Target, an addiction module antidote protein of the HigA family from an unclassified Hyphomicrobium (possibly one domain of it): MAMYKSLDGSDAAPLHPGEILRVDILPNLAMTPAELASHLGVPRAALDGLLSERSGITPNLAQRLGLVLGHGAHHWLALQMHYDLWKATEIQPDDIRPISWSRRSRTAHTGHTSAPAQ

Starting design, a 91-residue minibinder: SRFESLLERVLERTLDPALLLSLAQIIFRVHASRGENREEEEELLDRIFDFLEERYEEKAKKKYSKEEVEEGLRRIRRARRKAREEIRRSR

Predicted complex (target, then binder):
Amino acid sequence: MAMYKSLDGSDAAPLHPGEILRVDILPNLAMTPAELASHLGVPRAALDGLLSERSGITPNLAQRLGLVLGHGAHHWLALQMHYDLWKATEIQPDDIRPISWSRRSRTAHTGHTSAPAQ
Amino acid sequence: SRFESLLERVLERTLDPALLLSLAQIIFRVHASRGENREEEEELLDRIFDFLEERYEEKAKKKYSKEEVEEGLRRIRRARRKAREEIRRSR
Repeated sequence: MAMYKSLDGSDAAPLHPGEILRVDILPNLAMTPAELASHLGVPRAALDGLLSERSGITPNLAQRLGLVLGHGAHHWLALQMHYDLWKATEIQPDDIRPISWSRRSRTAHTGHTSAPAQ
Repeated sequence: SRFESLLERVLERTLDPALLLSLAQIIFRVHASRGENREEEEELLDRIFDFLEERYEEKAKKKYSKEEVEEGLRRIRRARRKAREEIRRSR
């Protein structure tokens, strides 16, 4: 199963964590970005970068979000990881292949297998 | 309904259960009442996961084999049971 579950050639970006904060969390808490930044103990500009999707969630920010919002530092990091993995797949060189793990059993009397081509 | 719209938009982008579950957990924590009423928390959990399971199944059936759909649903249902246990344990 592909970790990302994206379709070939038609994939939209997964949800950026900043979108969740902007469209769901802040409105449901009836909280301004300035108030959230104060609770998180971060500069307003740092939060604005996340809300505008210019920046992502660092582990430190995920911990602050988990403390302030009551759970889920690892969930915030998981959302960011999925976004980052999706972004990375757009720039994958076409010459990267899996290595061939081959541990020969040395039974000197059988035909041996050569290492598979990469 | 706001979280339902968010879940629907994400389901248009991905059917990866790990991502959907992380989102569901965040939504649950933000929307849950502060520990005063377990019944309300369980109702919220059920509302989120009923929506997620129904919409996941609808979309996944169009793209995946029956076996793959059932595997995704099993992951989602296991996470739901775990989340319910956590609500009940936090007494």

The site on the target is largely helical. One stretch presents Glu19, Ile20, Asp24, Ile25, Asn28 and Leu29, and another presents His75, Trp76, Leu79 and His82. Loops complete the surface, one carrying Pro14 and Leu15 and another running from Leu69 to Gly72. The binder meets this mix of hydrophobic and polar groups mainly with its first two helices.

Every structure here, and every gain, loss or tie, is a computational estimate rather than a measurement. Each step makes substitutions in the incumbent, the best design so far, and is compared with it. Substitutions always refer to the binder.

## Step 1: Positions 16 and 25

Problem: What does p.Asp16Asn/p.Gln25Leu do to the starting design?

Solution: Predicted binding is about the same, so the starting design remains the incumbent. The binder's loop residue Asp16 lies against target Lys5, whereas the neutral Asn16 hydrogen bonds to target His82. In the second helix, Leu25 keeps the glutamine's contact with target His75 and adds His71. Meanwhile, binder Leu6 loses touch with target Leu15. These gains and losses may offset each other.

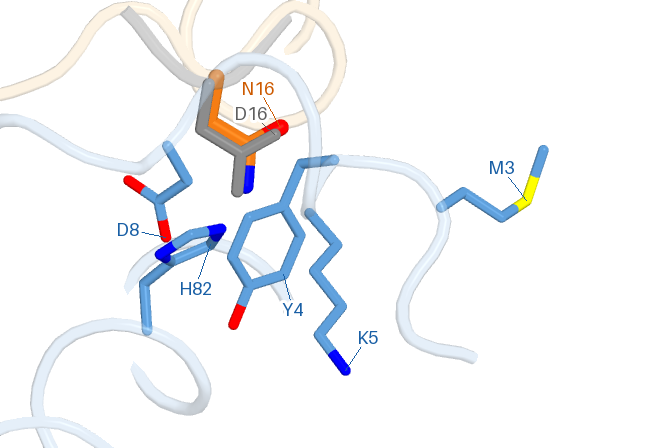
The p.Asp16Asn site near target Lys5, Asp8 and His82, with the old side chain in gray, the new one in orange and target residues in blue. In every panel, a dashed line is a polar contact in that particular model; the description keeps to bonds found in a majority of the models.

## Step 2: Positions 16, 19 and 29

Problem: How does p.Asp16Trp/p.Leu19Met/p.Arg29Ile fare?

Solution: It ties with the incumbent and is set aside. The large Trp16 trades target Lys5 for Leu7 and His82, and Ile29 adds target Leu69 to the arginine's contact with His71. However, Met19 retains only target His82, where leucine also reaches Leu79, and binder Arg2 leaves target Pro27. Extra hydrophobic surface at the edges brings no net benefit in this combination.

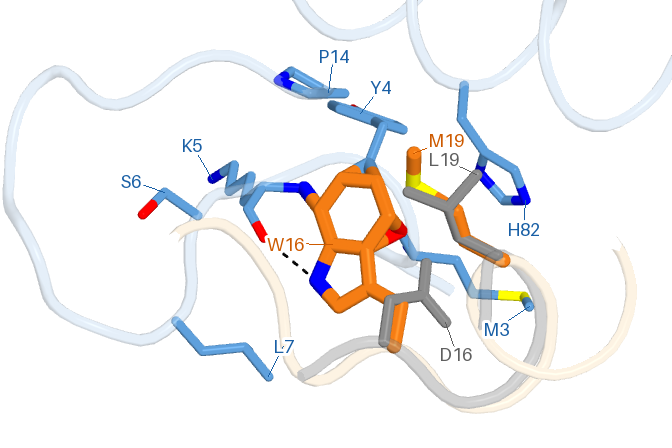
The p.Asp16Trp/p.Leu19Met sites, with target Lys5, Leu7, Pro14 and His82.

## Step 3: Position 25

Problem: What happens with p.Gln25Met alone?

Solution: The variant is an equivalent predicted binder and is not kept. Methionine has roughly the reach of glutamine without the polar amide, and it rests against the same target residue, His75. Binder Leu6 picks up target Val23, but the overall estimate hardly moves.

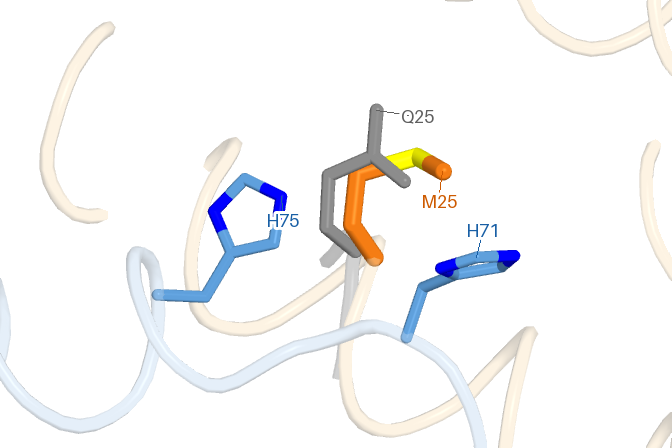
The p.Gln25Met site beside target His71 and His75.

## Step 4: Position 34

Problem: Does removing a positive charge with p.Arg34Gln make a difference?

Solution: Predicted binding is essentially unchanged, and the incumbent stays. Arg34, in the binder's second helix, has no consistent partner on the target, and Gln34 only grazes target Asn28 and Leu29. Neither side chain seems to contribute much here.

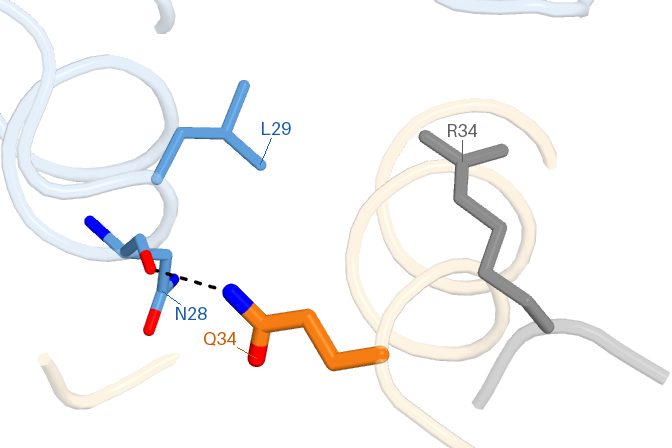
The p.Arg34Gln site near target Asn28 and Leu29, with the old binder laid onto the new pose.

## Step 5: Positions 2, 26 and 29

Problem: What is the effect of p.Arg2Glu/p.Ile26Gln/p.Arg29Ser?

Solution: This is a far poorer predicted binder, with no reliable placement on the target, and it is dropped. In the incumbent, Arg2 touches target Pro27, Arg29 touches target His71, and Ile26 nestles against target His75, Trp76 and Leu79. Putting an amide into that largely hydrophobic patch is a plausible cause, since burying a polar group without partners is costly. With the charges at positions 2 and 29 also changing, however, no single substitution can be blamed.

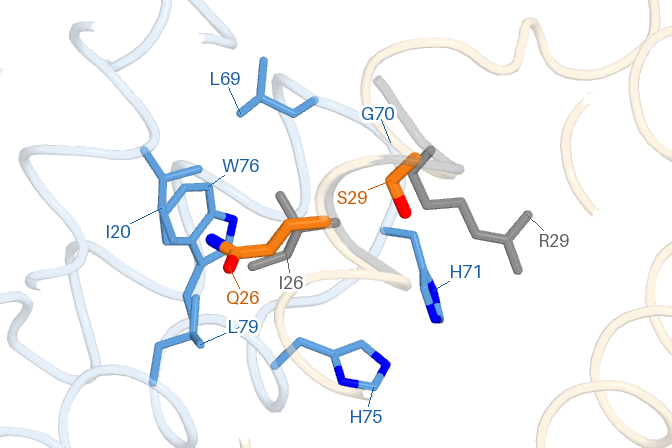
The p.Ile26Gln/p.Arg29Ser sites near target His71, His75, Trp76 and Leu79, with the variant laid onto the earlier design's pose.

## Step 6: Positions 10, 19 and 75

Problem: How does p.Val10Ala/p.Leu19Phe/p.Arg75Lys compare?

Solution: It is a better predicted binder and becomes the incumbent, with all three substitutions carried forward. Phe19 keeps the leucine's contacts with target Leu79 and His82 and extends to Pro14 and Leu15. Ala10 still touches target Leu15, as valine did. In the binder's fourth helix, Arg75 only brushes target Met1, and Lys75 has no lasting contact.

A reasonable inference is that the broad aromatic ring fills the space between the target's loop and helix, perhaps helped by the smaller residue at position 10. The substitutions arrive together, so the credit belongs to the set.

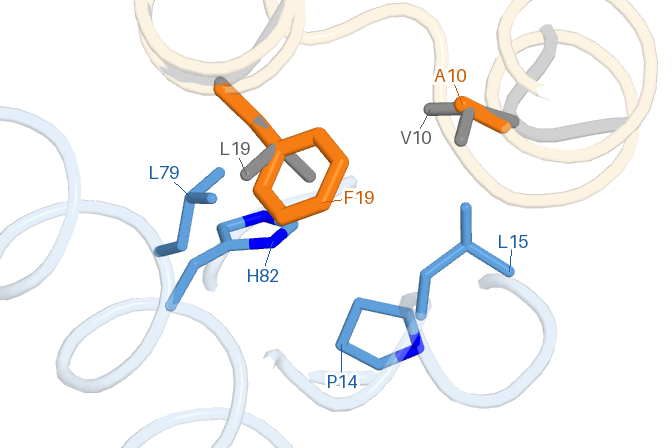
The p.Val10Ala/p.Leu19Phe sites, with target Pro14, Leu15, Leu79 and His82.

## Step 7: Positions 3, 16 and 23

Problem: What follows from p.Phe3Tyr/p.Asp16Asn/p.Leu23Arg?

Solution: Predicted binding is much poorer, the complex has no dependable arrangement, and the incumbent stands. Binder Phe3 and Asp16 have only glancing contacts, with target Asp24 and His82 respectively, while Leu23 sits against target Ile20. Because Asn16 is tolerated in step 1, suspicion falls mainly on Arg23, which brings a long, charged side chain to a hydrophobic surface. A contribution from Tyr3 cannot be excluded.

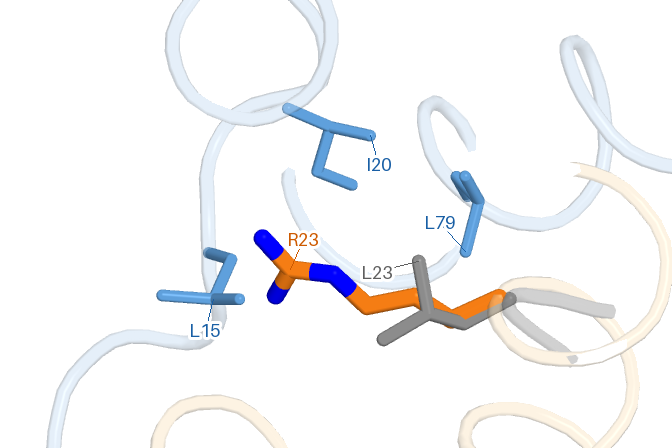
The p.Leu23Arg site near target Leu15, Ile20 and Leu79, with the variant laid onto the earlier design's pose.

## Step 8: Position 91

Problem: Does p.Arg91Ala, at the binder's C terminus, matter?

Solution: The estimate stays about level, and the substitution is not adopted. Neither arginine nor alanine holds a contact with the target, which fits a position away from the interface.

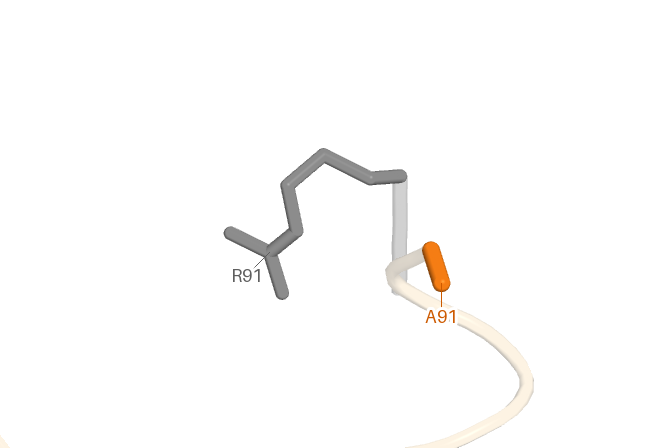
The p.Arg91Ala site, with the old binder laid onto the new pose and no target residue close enough to be drawn.

## Step 9: Position 6

Problem: What does p.Leu6Arg do in the first helix?

Solution: It yields a far poorer predicted binder that cannot be docked with confidence, so it is discarded. Binder Leu6 lies against target Leu15, Ile20 and Asp24. The nearby aspartate might look like a partner for arginine, but the leucine also covers hydrophobic side chains, and a bulky charged group probably cannot fit there or stay hydrated. This time the loss traces to a single substitution.

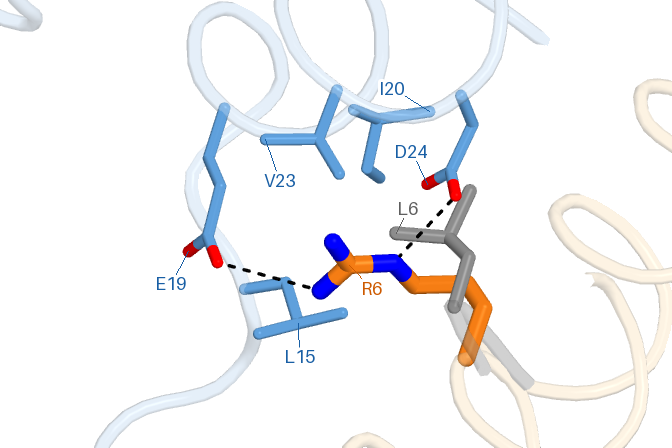
The p.Leu6Arg site, with target Leu15, Glu19, Ile20, Val23 and Asp24.

## Step 10: Positions 13 and 26

Problem: How does the design respond to p.Arg13Leu/p.Ile26Met?

Solution: Predicted binding falls sharply, no trustworthy pose emerges, and the incumbent is retained. Binder Arg13 runs along target Ala13, Pro14 and Leu15 and forms a salt bridge with Glu19. Leucine has neither that reach nor that charge. Met26 is still hydrophobic, but it replaces a compact, branched side chain with a flexible one against target His75, Trp76 and Leu79. Either change, or both, could be responsible.

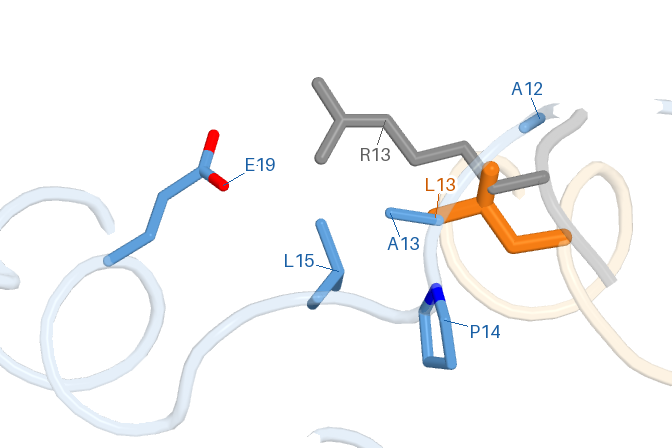
The p.Arg13Leu site, with target Ala12, Ala13, Pro14, Leu15 and Glu19.

## Step 11: Position 29

Problem: What comes of shortening a side chain with p.Arg29Ala?

Solution: The result is a comparable predicted binder, and Arg29 stays. Alanine still touches target His71, so the arginine's length and charge appear dispensable. This also makes the loss of Arg29 a less likely explanation for step 5, although the replacement there is serine.

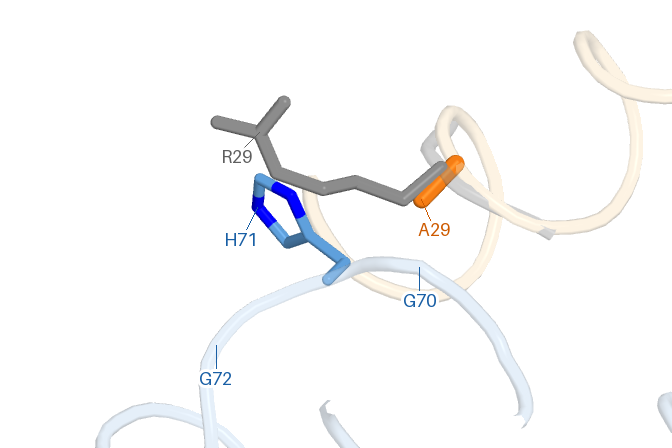
The p.Arg29Ala site beside target Gly70, His71 and Gly72.

## Step 12: Positions 16 and 33

Problem: What does p.Asp16Asn/p.Ser33Met change?

Solution: The pair makes a better predicted binder, which takes over as the incumbent. Binder Ser33 only skims target Leu29 and Leu69, while the longer, hydrophobic Met33 settles against Leu69. Asn16 exchanges the aspartate's faint contact with target His82 for one with Asp8, where a neutral side chain should avoid charge repulsion. Both explanations are plausible, and neither substitution is tested alone.

Elsewhere, binder Arg2 gains target Val23, and binder Arg13 gains target Ala12 but loses its salt bridge to Glu19. That bridge is evidently not required for a favorable prediction.

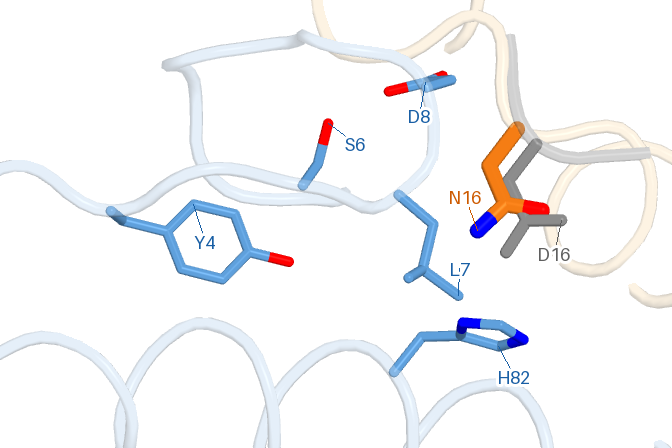
The p.Asp16Asn site, with target Tyr4, Leu7, Asp8 and His82.

## Step 13: Position 25 again

Problem: How does p.Gln25Met behave in the current incumbent?

Solution: Here it gives a better predicted binder and is carried forward. Met25 lies against target His75, just as glutamine does. Binder Arg34 gains a hydrogen bond to the backbone of target Asn28, and binder Arg2 lets go of target Val23. The local contacts do not explain why a substitution that is neutral in step 3 helps now. The intervening changes may have altered how the helix sits, so an earlier tie need not hold in a new background.

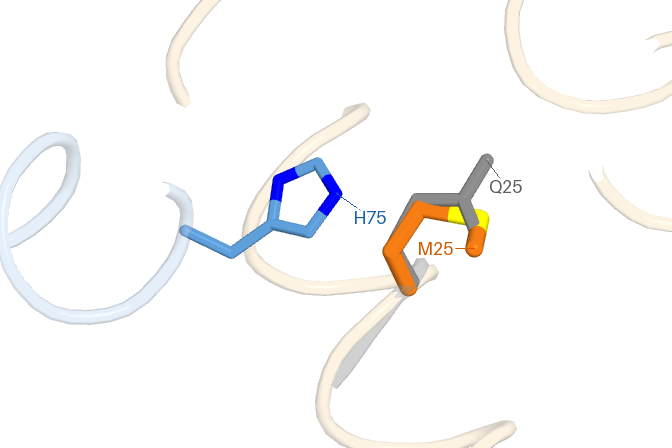
The p.Gln25Met site next to target His75.

## Step 14: Position 18

Problem: What does a longer side chain from p.Ala18Met do?

Solution: Predicted binding is much the same, and the incumbent holds. Ala18, early in the binder's second helix, lightly touches target His82. Methionine adds only an equally faint contact with target Tyr4, suggesting that it finds little surface to bury.

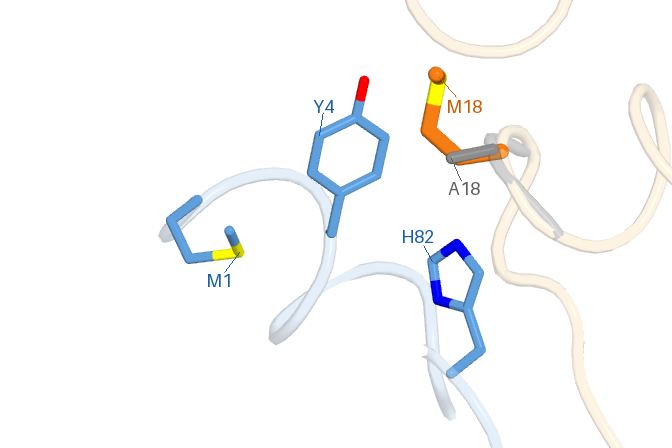
The p.Ala18Met site near target Met1, Tyr4 and His82.

## Step 15: Position 15

Problem: What happens when p.Leu15Lys puts a charge in the binder's loop?

Solution: The variant is neither a better nor a poorer predicted binder, and it is not kept. Neither leucine nor lysine engages the target consistently. The hydrogen bond from binder Arg34 to the backbone of target Asn28 disappears without evident cost, which argues against it being the main source of the gain in step 13.

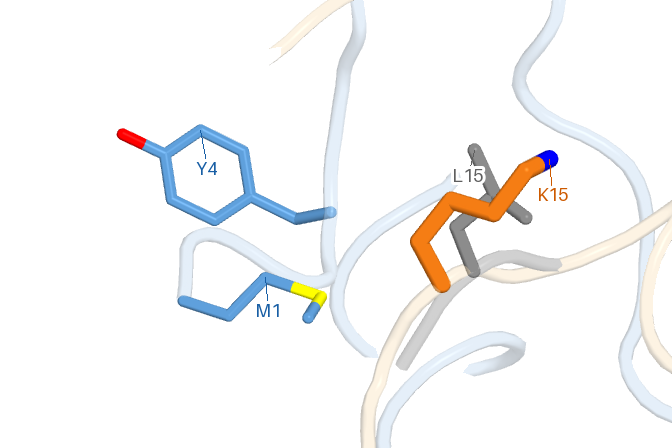
The p.Leu15Lys site near target Met1 and Tyr4.

## Step 16: Position 15 again

Problem: How does an aromatic residue, through p.Leu15Tyr, do at the same place?

Solution: Predicted binding again shows no real change, leaving the incumbent in place. Unlike leucine, Tyr15 reaches target Leu7. Binder Tyr64 also meets that residue, and binder His31 gains contact with target Asp24, while the Arg34 hydrogen bond is lost. Added contact with the target's N-terminal stretch does not pay off here.

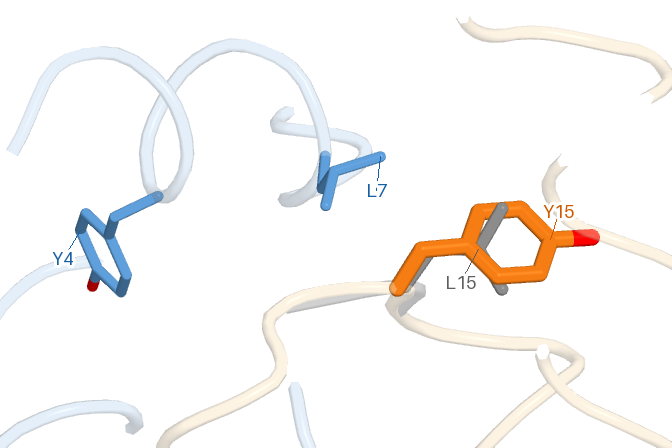
The p.Leu15Tyr site, with target Tyr4 and Leu7.

## Step 17: Position 31

Problem: What is the effect of p.His31Ala in the second helix?

Solution: It produces a better predicted binder and becomes the incumbent. His31 hydrogen bonds to target Asp24 and Asn28, whereas alanine has no persistent contact. The gains appear elsewhere: binder Phe3 meets target Asn28, binder Arg9 forms a salt bridge with target Asp24, and binder Leu23 reaches target Leu79. In exchange, binder Leu6 and Ala10 lose target Leu15, and binder Val30 loses target Leu69.

Removing the histidine seems to free Asp24 and Asn28 for other partners and let the helices reseat. A residue that makes hydrogen bonds can still be worth replacing.

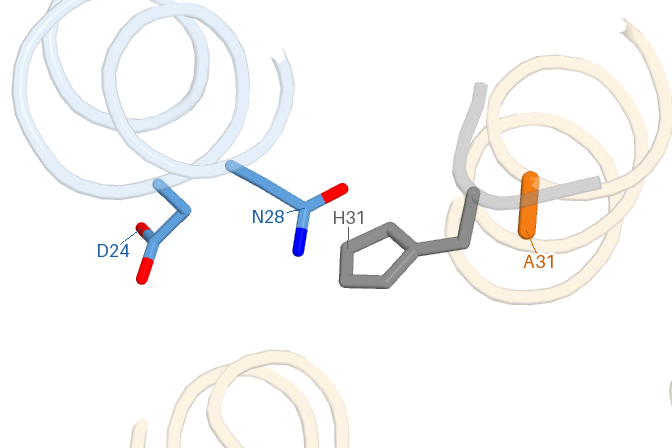
The p.His31Ala site beside target Asp24 and Asn28.

## The final design

The best design overall carries p.Val10Ala/p.Asp16Asn/p.Leu19Phe/p.Gln25Met/p.His31Ala/p.Ser33Met/p.Arg75Lys. It is a far better predicted binder than the starting design, and its interface is modelled with confidence.

Final sequence: SRFESLLERALERTLNPAFLLSLAMIIFRVAAMRGENREEEEELLDRIFDFLEERYEEKAKKKYSKEEVEEGLRKIRRARRKAREEIRRSR

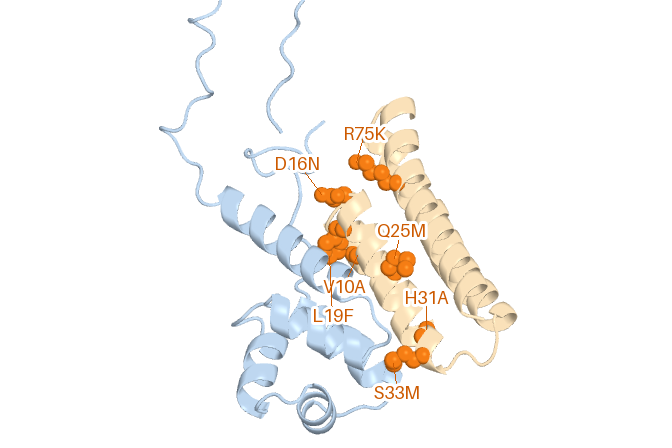
The whole final complex, with the target in pale blue, the binder in pale orange and side chains that differ from the start as orange spheres.

## What this target wants

The predictions favor a hydrophobic face built from two binder helices. Leu6 and Leu23 cover target Ile20, Ile26 fits against target His75, Trp76 and Leu79, and Val30 covers target Ile25 and Leu29. Phe19 spans target Pro14, Leu15, Leu79 and His82, and Met33 reaches target Leu29, Leu69 and Gly70, though each enters alongside other substitutions. In the later background, methionine is preferred at binder position 25 and alanine at 31.

Polar groups border this face. Binder Arg9 pairs with target Glu19 and Asp24, binder Lys63 with target Asp11, and binder Ser22 hydrogen bonds to target His75. Binder Arg13 hydrogen bonds to the target backbone at Ala12 and Ala13.

The clearest thing to avoid is arginine at binder position 6. Charge at 23 and replacement of Ile26 or Arg13 also look risky, though that evidence comes from combined substitutions. Binder positions 15, 18, 29, 34 and 91 tolerate the changes tried but offer no predicted gain.